Designing a minibinder against a bacterial DUF1456 family protein

The binder covers a largely helical surface of this DUF1456 family protein, where arginines and lysines lie among polar side chains and an exposed tyrosine. All the complexes described here are models, and every binding outcome is a prediction drawn from them rather than a measurement.

The target sequence is MTNNDVFRRLRYAMNMNTQAVVETFRLSGMKMGQADITSLVKKEDEEGYKECSDEVLEAFLDGFIALKRGKREGEPETRKDEVLLTNNDILKKIRIALALKEDEMLMLFKLAHFPVSKSELSAVFRAKGQENYKPCGDQMLRNFLKGLTVKYRETPAK

The starting binder, 63 residues long with two helices facing the target, is DEEEKEEYLEILDELEEEFKELLDERVKELEKDGKMDEEDVDDAGIDMFEIITDFFDELREAA

In silico complex, binder last:
Amino acid sequence: MTNNDVFRRLRYAMNMNTQAVVETFRLSGMKMGQADITSLVKKEDEEGYKECSDEVLEAFLDGFIALKRGKREGEPETRKDEVLLTNNDILKKIRIALALKEDEMLMLFKLAHFPVSKSELSAVFRAKGQENYKPCGDQMLRNFLKGLTVKYRETPAK
Amino acid sequence: DEEEKEEYLEILDELEEEFKELLDERVKELEKDGKMDEEDVDDAGIDMFEIITDFFDELREAA
């Protein structure tokens, strides 16, 4: 699962129009225009496709945290030239943005028909290199984003 | 006229939201139907969301 796929699925789950995406990037200090966003949502074989780097996805996720939680007081972290963004990092940033408690996380996986145990969930949030650390696989991340879609694209008001 | 343009853009926003609600209704129907693989339904929903978004962005640019 590529960073483009994560971006597309998260945007869809949260029902973000172009202006919302532009504002989200702005909150992390990244200037993205409509044309840039269009390039990020294209598939690899489409004209105008642009690979979403770890830096771009992290900027979006950090902006999403700011959008949902507000900016923290203090100095923003300087972006590194080389950032390894794992599925664990992605899952963690989304959990932070939406202030999801453990039971809420487990419910999202249930909504996607991909039940996850408390111990599995705890393991993916442990620091890399700690005992019982578990890497978050692409299937787990995909089903988390599906659970978000089910929960947050909800019930038409009509 | 700037007021007319602003009103037109508001109508586009309302229509875009309405199309996305119709998309959501259709996605739910496809999920219940069971004819398509669940992943294919999800992908179709995402693809259509992007098409709708781009379509209305193009209309806004032409305004």

Each round makes substitutions in the parent, the best design so far, and is judged against it.

What does G45V do in the second helix, where the binder's Gly45 grazes target Tyr12? Predicted affinity decreases sharply. Valine does rest against the ring, but its branched side chain may need more room than this spot offers.

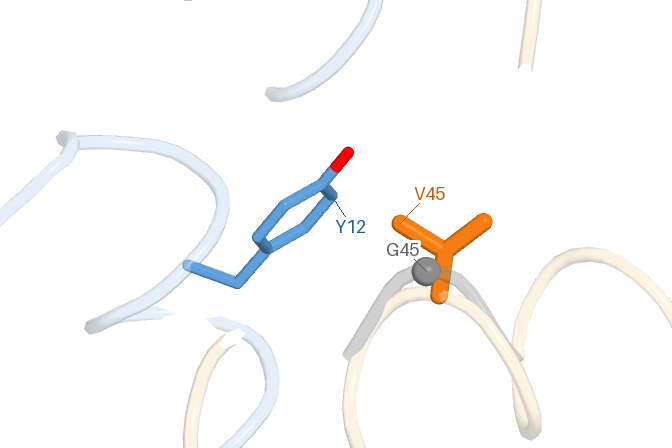
G45V beside target Tyr12, with the old side chain gray, the new one orange and target residues blue. Only one of the repeated predictions is pictured each time, with dashes for its possible hydrogen bonds; the description keeps to bonds found in a majority of the models.

How does K28D/E61D fare, given that binder Lys28 brushes target Glu154 and Thr155, and binder Glu61 hydrogen-bonds to target Gln34? The design is expected to be a weaker binder. Asp61 keeps the hydrogen bond, while Asp28 makes no lasting contact. An acid near Glu154 may be repelled, though either substitution could be responsible.

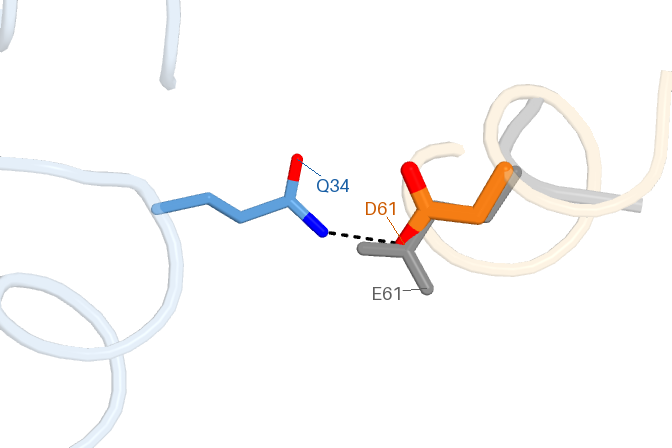
E61D with target Gln34.

What about G45Y, an aromatic ring for the glycine that skims target Tyr12? The modelled interface deteriorates greatly. The new tyrosine hardly engages Tyr12, and binder Glu61 loses its bond to Gln34. Bulk here probably keeps the helix from settling.

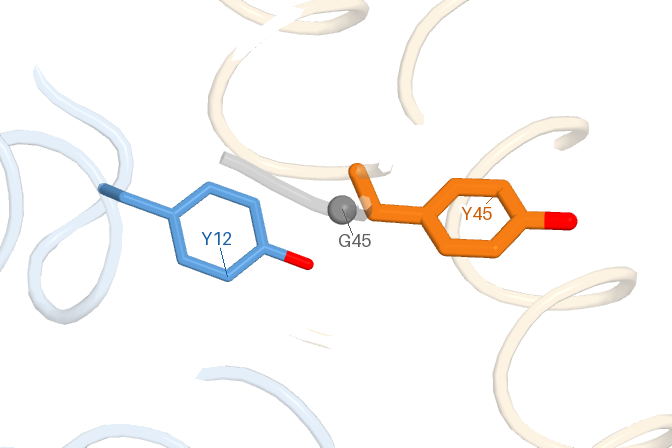
G45Y with target Tyr12.

What follows from E21W/E38L/I46L/F49Y? Binder Glu21 pairs with target Lys158, and Glu38 lies loosely by His113 and Lys146. The binder's Ile46 sits against Arg8, Arg9 and Tyr12, and its Phe49 against Arg11, Tyr12 and Asn15. The combination is computed to be highly unfavorable. Trp21 trades the salt bridge for contact with target Pro156, Leu38 and Leu46 keep the same neighbors, and Tyr49 adds hydrogen bonds to Asn15 and the Met16 backbone. Extra hydrogen bonds evidently guarantee nothing, but no single culprit can be named.

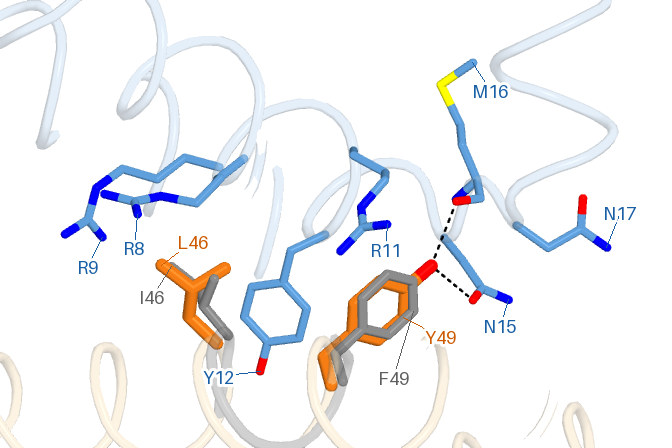
F49Y and I46L among target Arg8, Arg9, Arg11, Tyr12, Asn15 and Met16.

Where does D42L/G45A lead, replacing binder Asp42, salt-bridged to target Lys146, and the glycine near Tyr12? Predicted affinity increases, and this becomes the parent. Both new residues lie against Tyr12, although Lys146 loses its bridges to binder positions 42 and 31. Leucine and a small methyl group plausibly bury the ring without crowding it, and they share the credit.

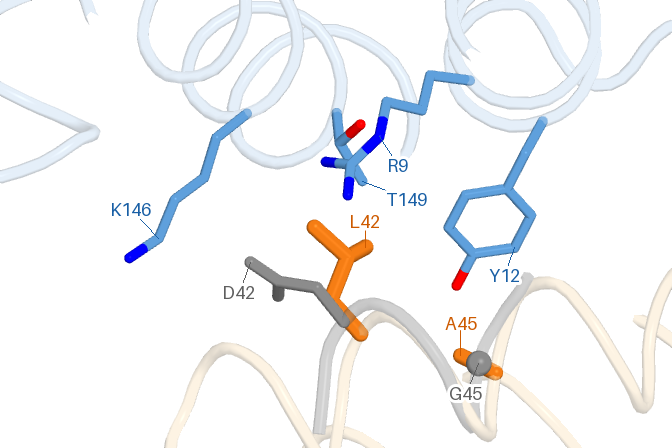
D42L and G45A with target Arg9, Tyr12, Lys146 and Thr149.

What happens with E16K/E61L, when binder Glu16 lightly meets target Asn17 and Glu61 bonds to Gln34? The design is expected to be a far weaker binder. The model cannot place it reliably on the target, so contacts offer no explanation.

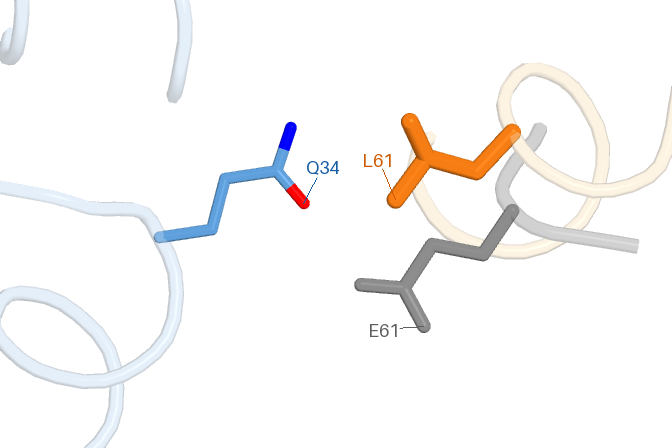
E61L with target Gln34.

How does T53N play out, given the faint contact of binder Thr53 with target Arg11 and Thr18? The modelled interface improves, and the substitution is kept. Asn53 settles against Arg11, as does binder Glu50, which gives up its salt bridge to Arg8. Binder Glu16 also gains a hydrogen bond to Asn17. The unbranched, polar asparagine may simply fit better beside the arginine.

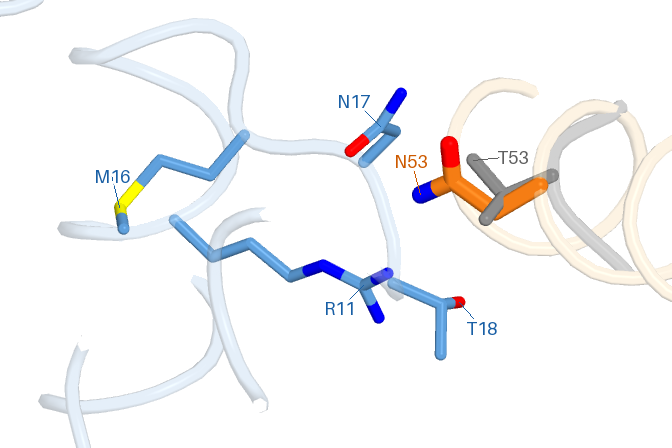
T53N with target Arg11, Met16, Asn17 and Thr18.

What comes of L23F/E39Q/L42E/D57M? Binder Leu23 grazes target Tyr12, Leu42 rests on it, Glu39 pairs with Arg9, and Asp57 bonds to Thr18 while touching Gln34. Predicted affinity decreases. Phe23 reaches Tyr12 and Glu42 bridges to Arg9 and Lys146, but Gln39 forfeits its salt bridge. Met57 lies along target Thr18, Gln19 and Gln34 without the hydrogen bond. The new charge pairs apparently do not cover the combined losses.

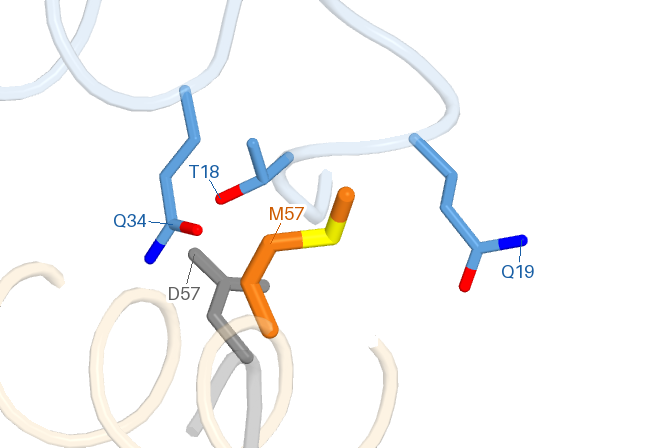
D57M with target Thr18, Gln19 and Gln34.

And E39D/D57S, which shortens the binder's partners for target Arg9 and Thr18? Predicted affinity is essentially unchanged, so the parent stays. Asp39 pairs with target Lys146 instead, and Ser57 hydrogen-bonds to Gln34. These polar patches seem to offer interchangeable partners.

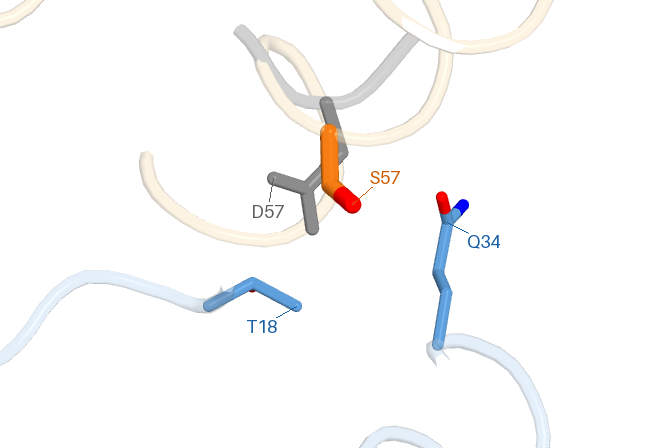
D57S with target Thr18 and Gln34.

What does E39Q do alone, at the binder glutamate paired with target Arg9? It is computed to be unfavorable. Gln39 only brushes target Arg9 and Arg142, even as binder Asp43 switches over to Arg9. Since glutamine is nearly the same size, the negative charge is probably what matters.

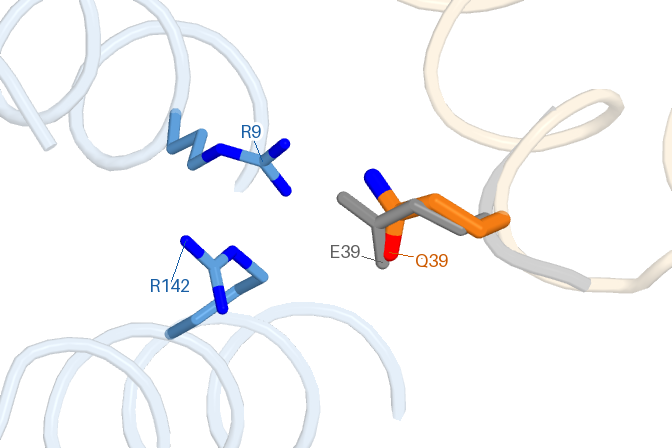
E39Q with target Arg9 and Arg142.

How does A45Y/D57N turn out, with binder Ala45 against target Tyr12 and Asp57 bonded to Thr18? The modelled interface deteriorates severely. Tyr45 still contacts Tyr12 and Asn57 bonds to Gln34, but binder Glu16 and Glu61 lose their hydrogen bonds. The earlier result with G45Y makes crowding at position 45 the likelier cause.

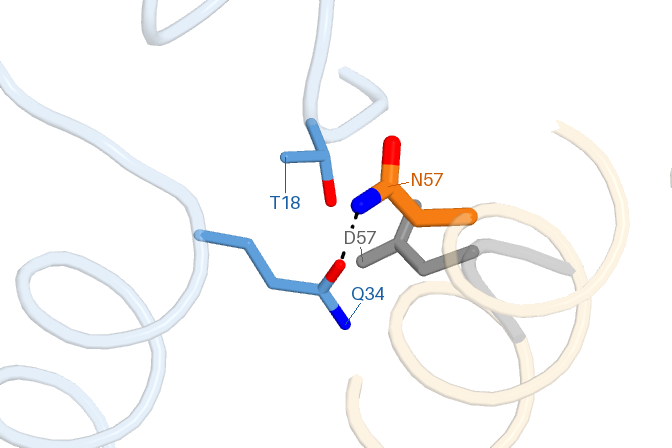
D57N with target Thr18 and Gln34.

What is the effect of E61S on the binder residue that hydrogen-bonds to target Gln34? The modelled interface holds about level, and the parent is retained. Ser61 scarcely reaches Gln34, which suggests that this bond is dispensable.

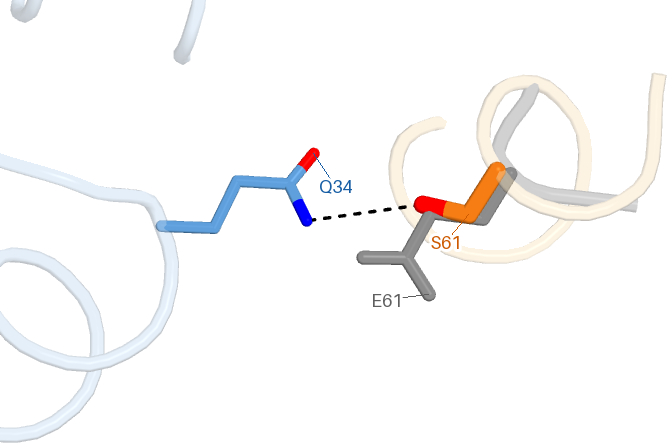
E61S with target Gln34.

What of I46Q/E61Y, where binder Ile46 spans target Arg8, Arg9 and Tyr12, and Glu61 bonds to Gln34? Predicted affinity falls steeply. Gln46 retains only Tyr12, and Tyr61 finds no regular partner. Because serine was tolerated at 61, lost nonpolar contact with the arginine stems is a reasonable suspect, though the bulky tyrosine may contribute.

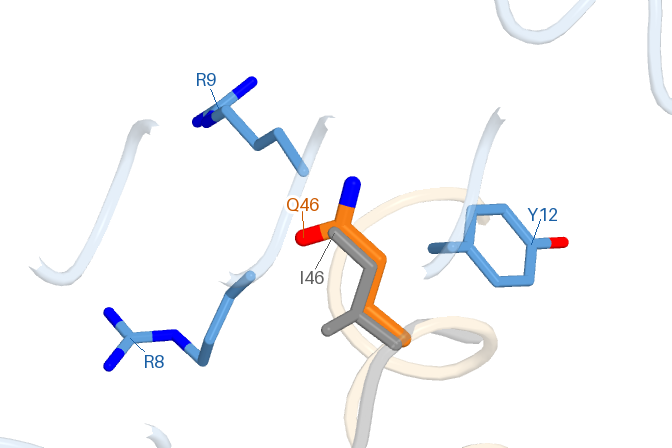
I46Q with target Arg8, Arg9 and Tyr12.

How does the complex respond to F49V/E50Y? Binder Phe49 covers target Arg11, Tyr12 and Asn15, while Glu50 pairs with Arg11 and touches Val41. The pair is computed to be strongly unfavorable. The binder moves on the target, leaving Val49 out of contact and Tyr50 against Arg8, Arg9 and Tyr12. Losing the ring and the salt bridge together probably unseats the helix.

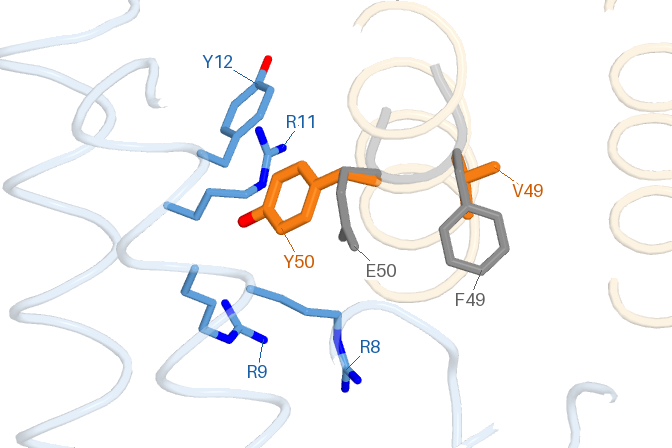
E50Y and F49V with target Arg8, Arg9, Arg11 and Tyr12, the old binder overlaid on the new pose.

What does K20N/D24N/K28R/E31K bring to the first helix? Binder Lys20 skims target Asn15, Asn17 and Arg153, Asp24 pairs with Arg153, and Lys28 and Glu31 have no persistent partner in this parent. The design is expected to be a stronger binder and becomes the parent. Both asparagines hydrogen-bond to Arg153, with Asn24 also reaching its backbone. Arg28 bonds to the backbone of target Glu154, Lys31 pairs with its side chain, and binder Val27 closes against it. Together they appear to give this helix a charge-matched hold of its own.

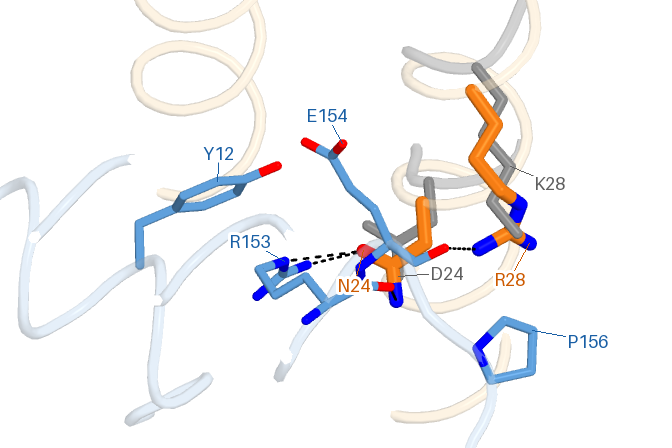
D24N and K28R with target Tyr12, Arg153, Glu154 and Pro156.

Where does E39D/D47A leave things, with binder Glu39 bridged to target Arg9 and Asp47 to Lys43? Predicted affinity stays about the same, and neither substitution is adopted. Asp39 again turns to Lys146, while Ala47 loses touch with the target. The Lys43 bridge may therefore contribute little.

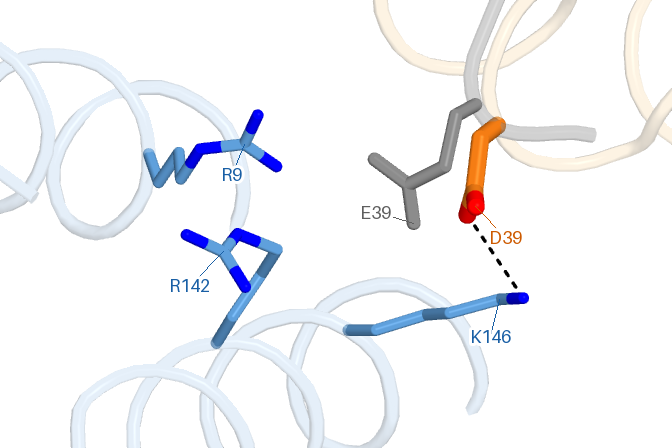
E39D with target Arg9, Arg142 and Lys146.

What results from L23M/V27S/E50I/R60K? Binder Leu23 grazes target Tyr12 and Arg153, Val27 leans on Glu154, Glu50 meets Arg11 and Val41, and Arg60 brushes Asn17 and Gln19. The modelled interface deteriorates markedly. Met23 gains contact with Tyr12, but Ser27 and Lys60 are disengaged, and Ile50 keeps only Val41. Losing the Arg11 salt bridge may matter, although nothing isolates it.

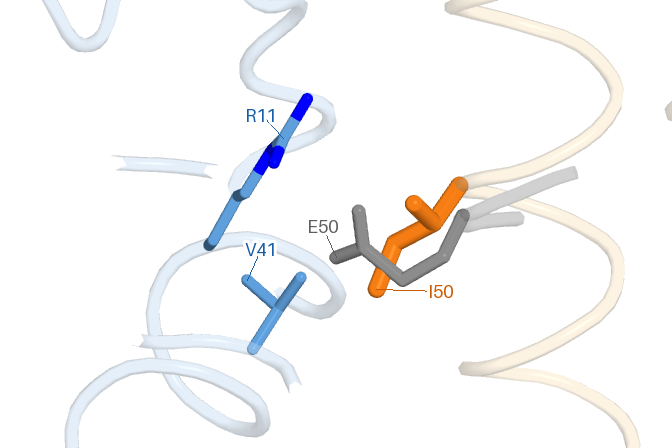
E50I with target Arg11 and Val41.

The best design overall carries K20N/D24N/K28R/E31K/D42L/G45A/T53N. It has a confidently modelled interface and is expected to be a far stronger binder than the starting design.

Its sequence is DEEEKEEYLEILDELEEEFNELLNERVRELKKDGKMDEEDVLDAAIDMFEIINDFFDELREAA

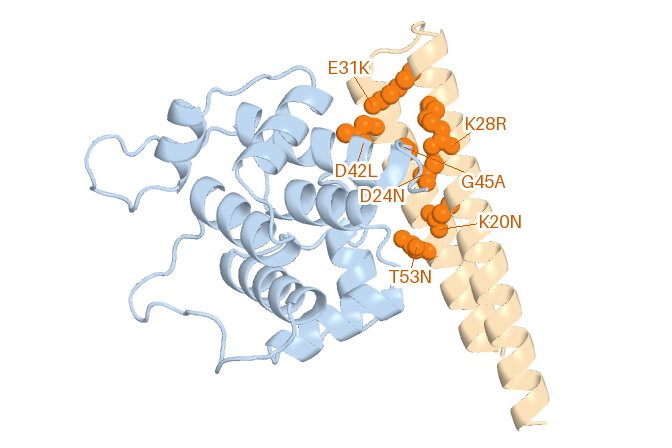
The final complex, with the target pale blue, the binder pale orange and side chains that differ from the start as orange spheres.

What, then, does this target want? The predictions favor a close nonpolar fit around its Tyr12 and the neighboring arginine stems, supplied by binder Leu42, Ala45, Ile46 and Phe49. Position 45 should stay small, since valine and tyrosine are both heavily penalized. Ile46 and Phe49 look worth preserving, though they were only changed alongside other residues.

Around that core, the predictions favor an acid at binder position 39 for target Arg9 or Lys146, and Glu50 and Asn53 beside target Arg11. On the first helix, they favor asparagines at 20 and 24 for target Arg153, together with Val27 and basic residues at 28 and 31 for target Glu154. Binder positions 47, 57 and 61 seem more forgiving and accept small side chains. The changes to avoid are bulk at 45, a neutralized 39 and, less certainly, loss of the acid at 50 or a large hydrophobic residue at 61.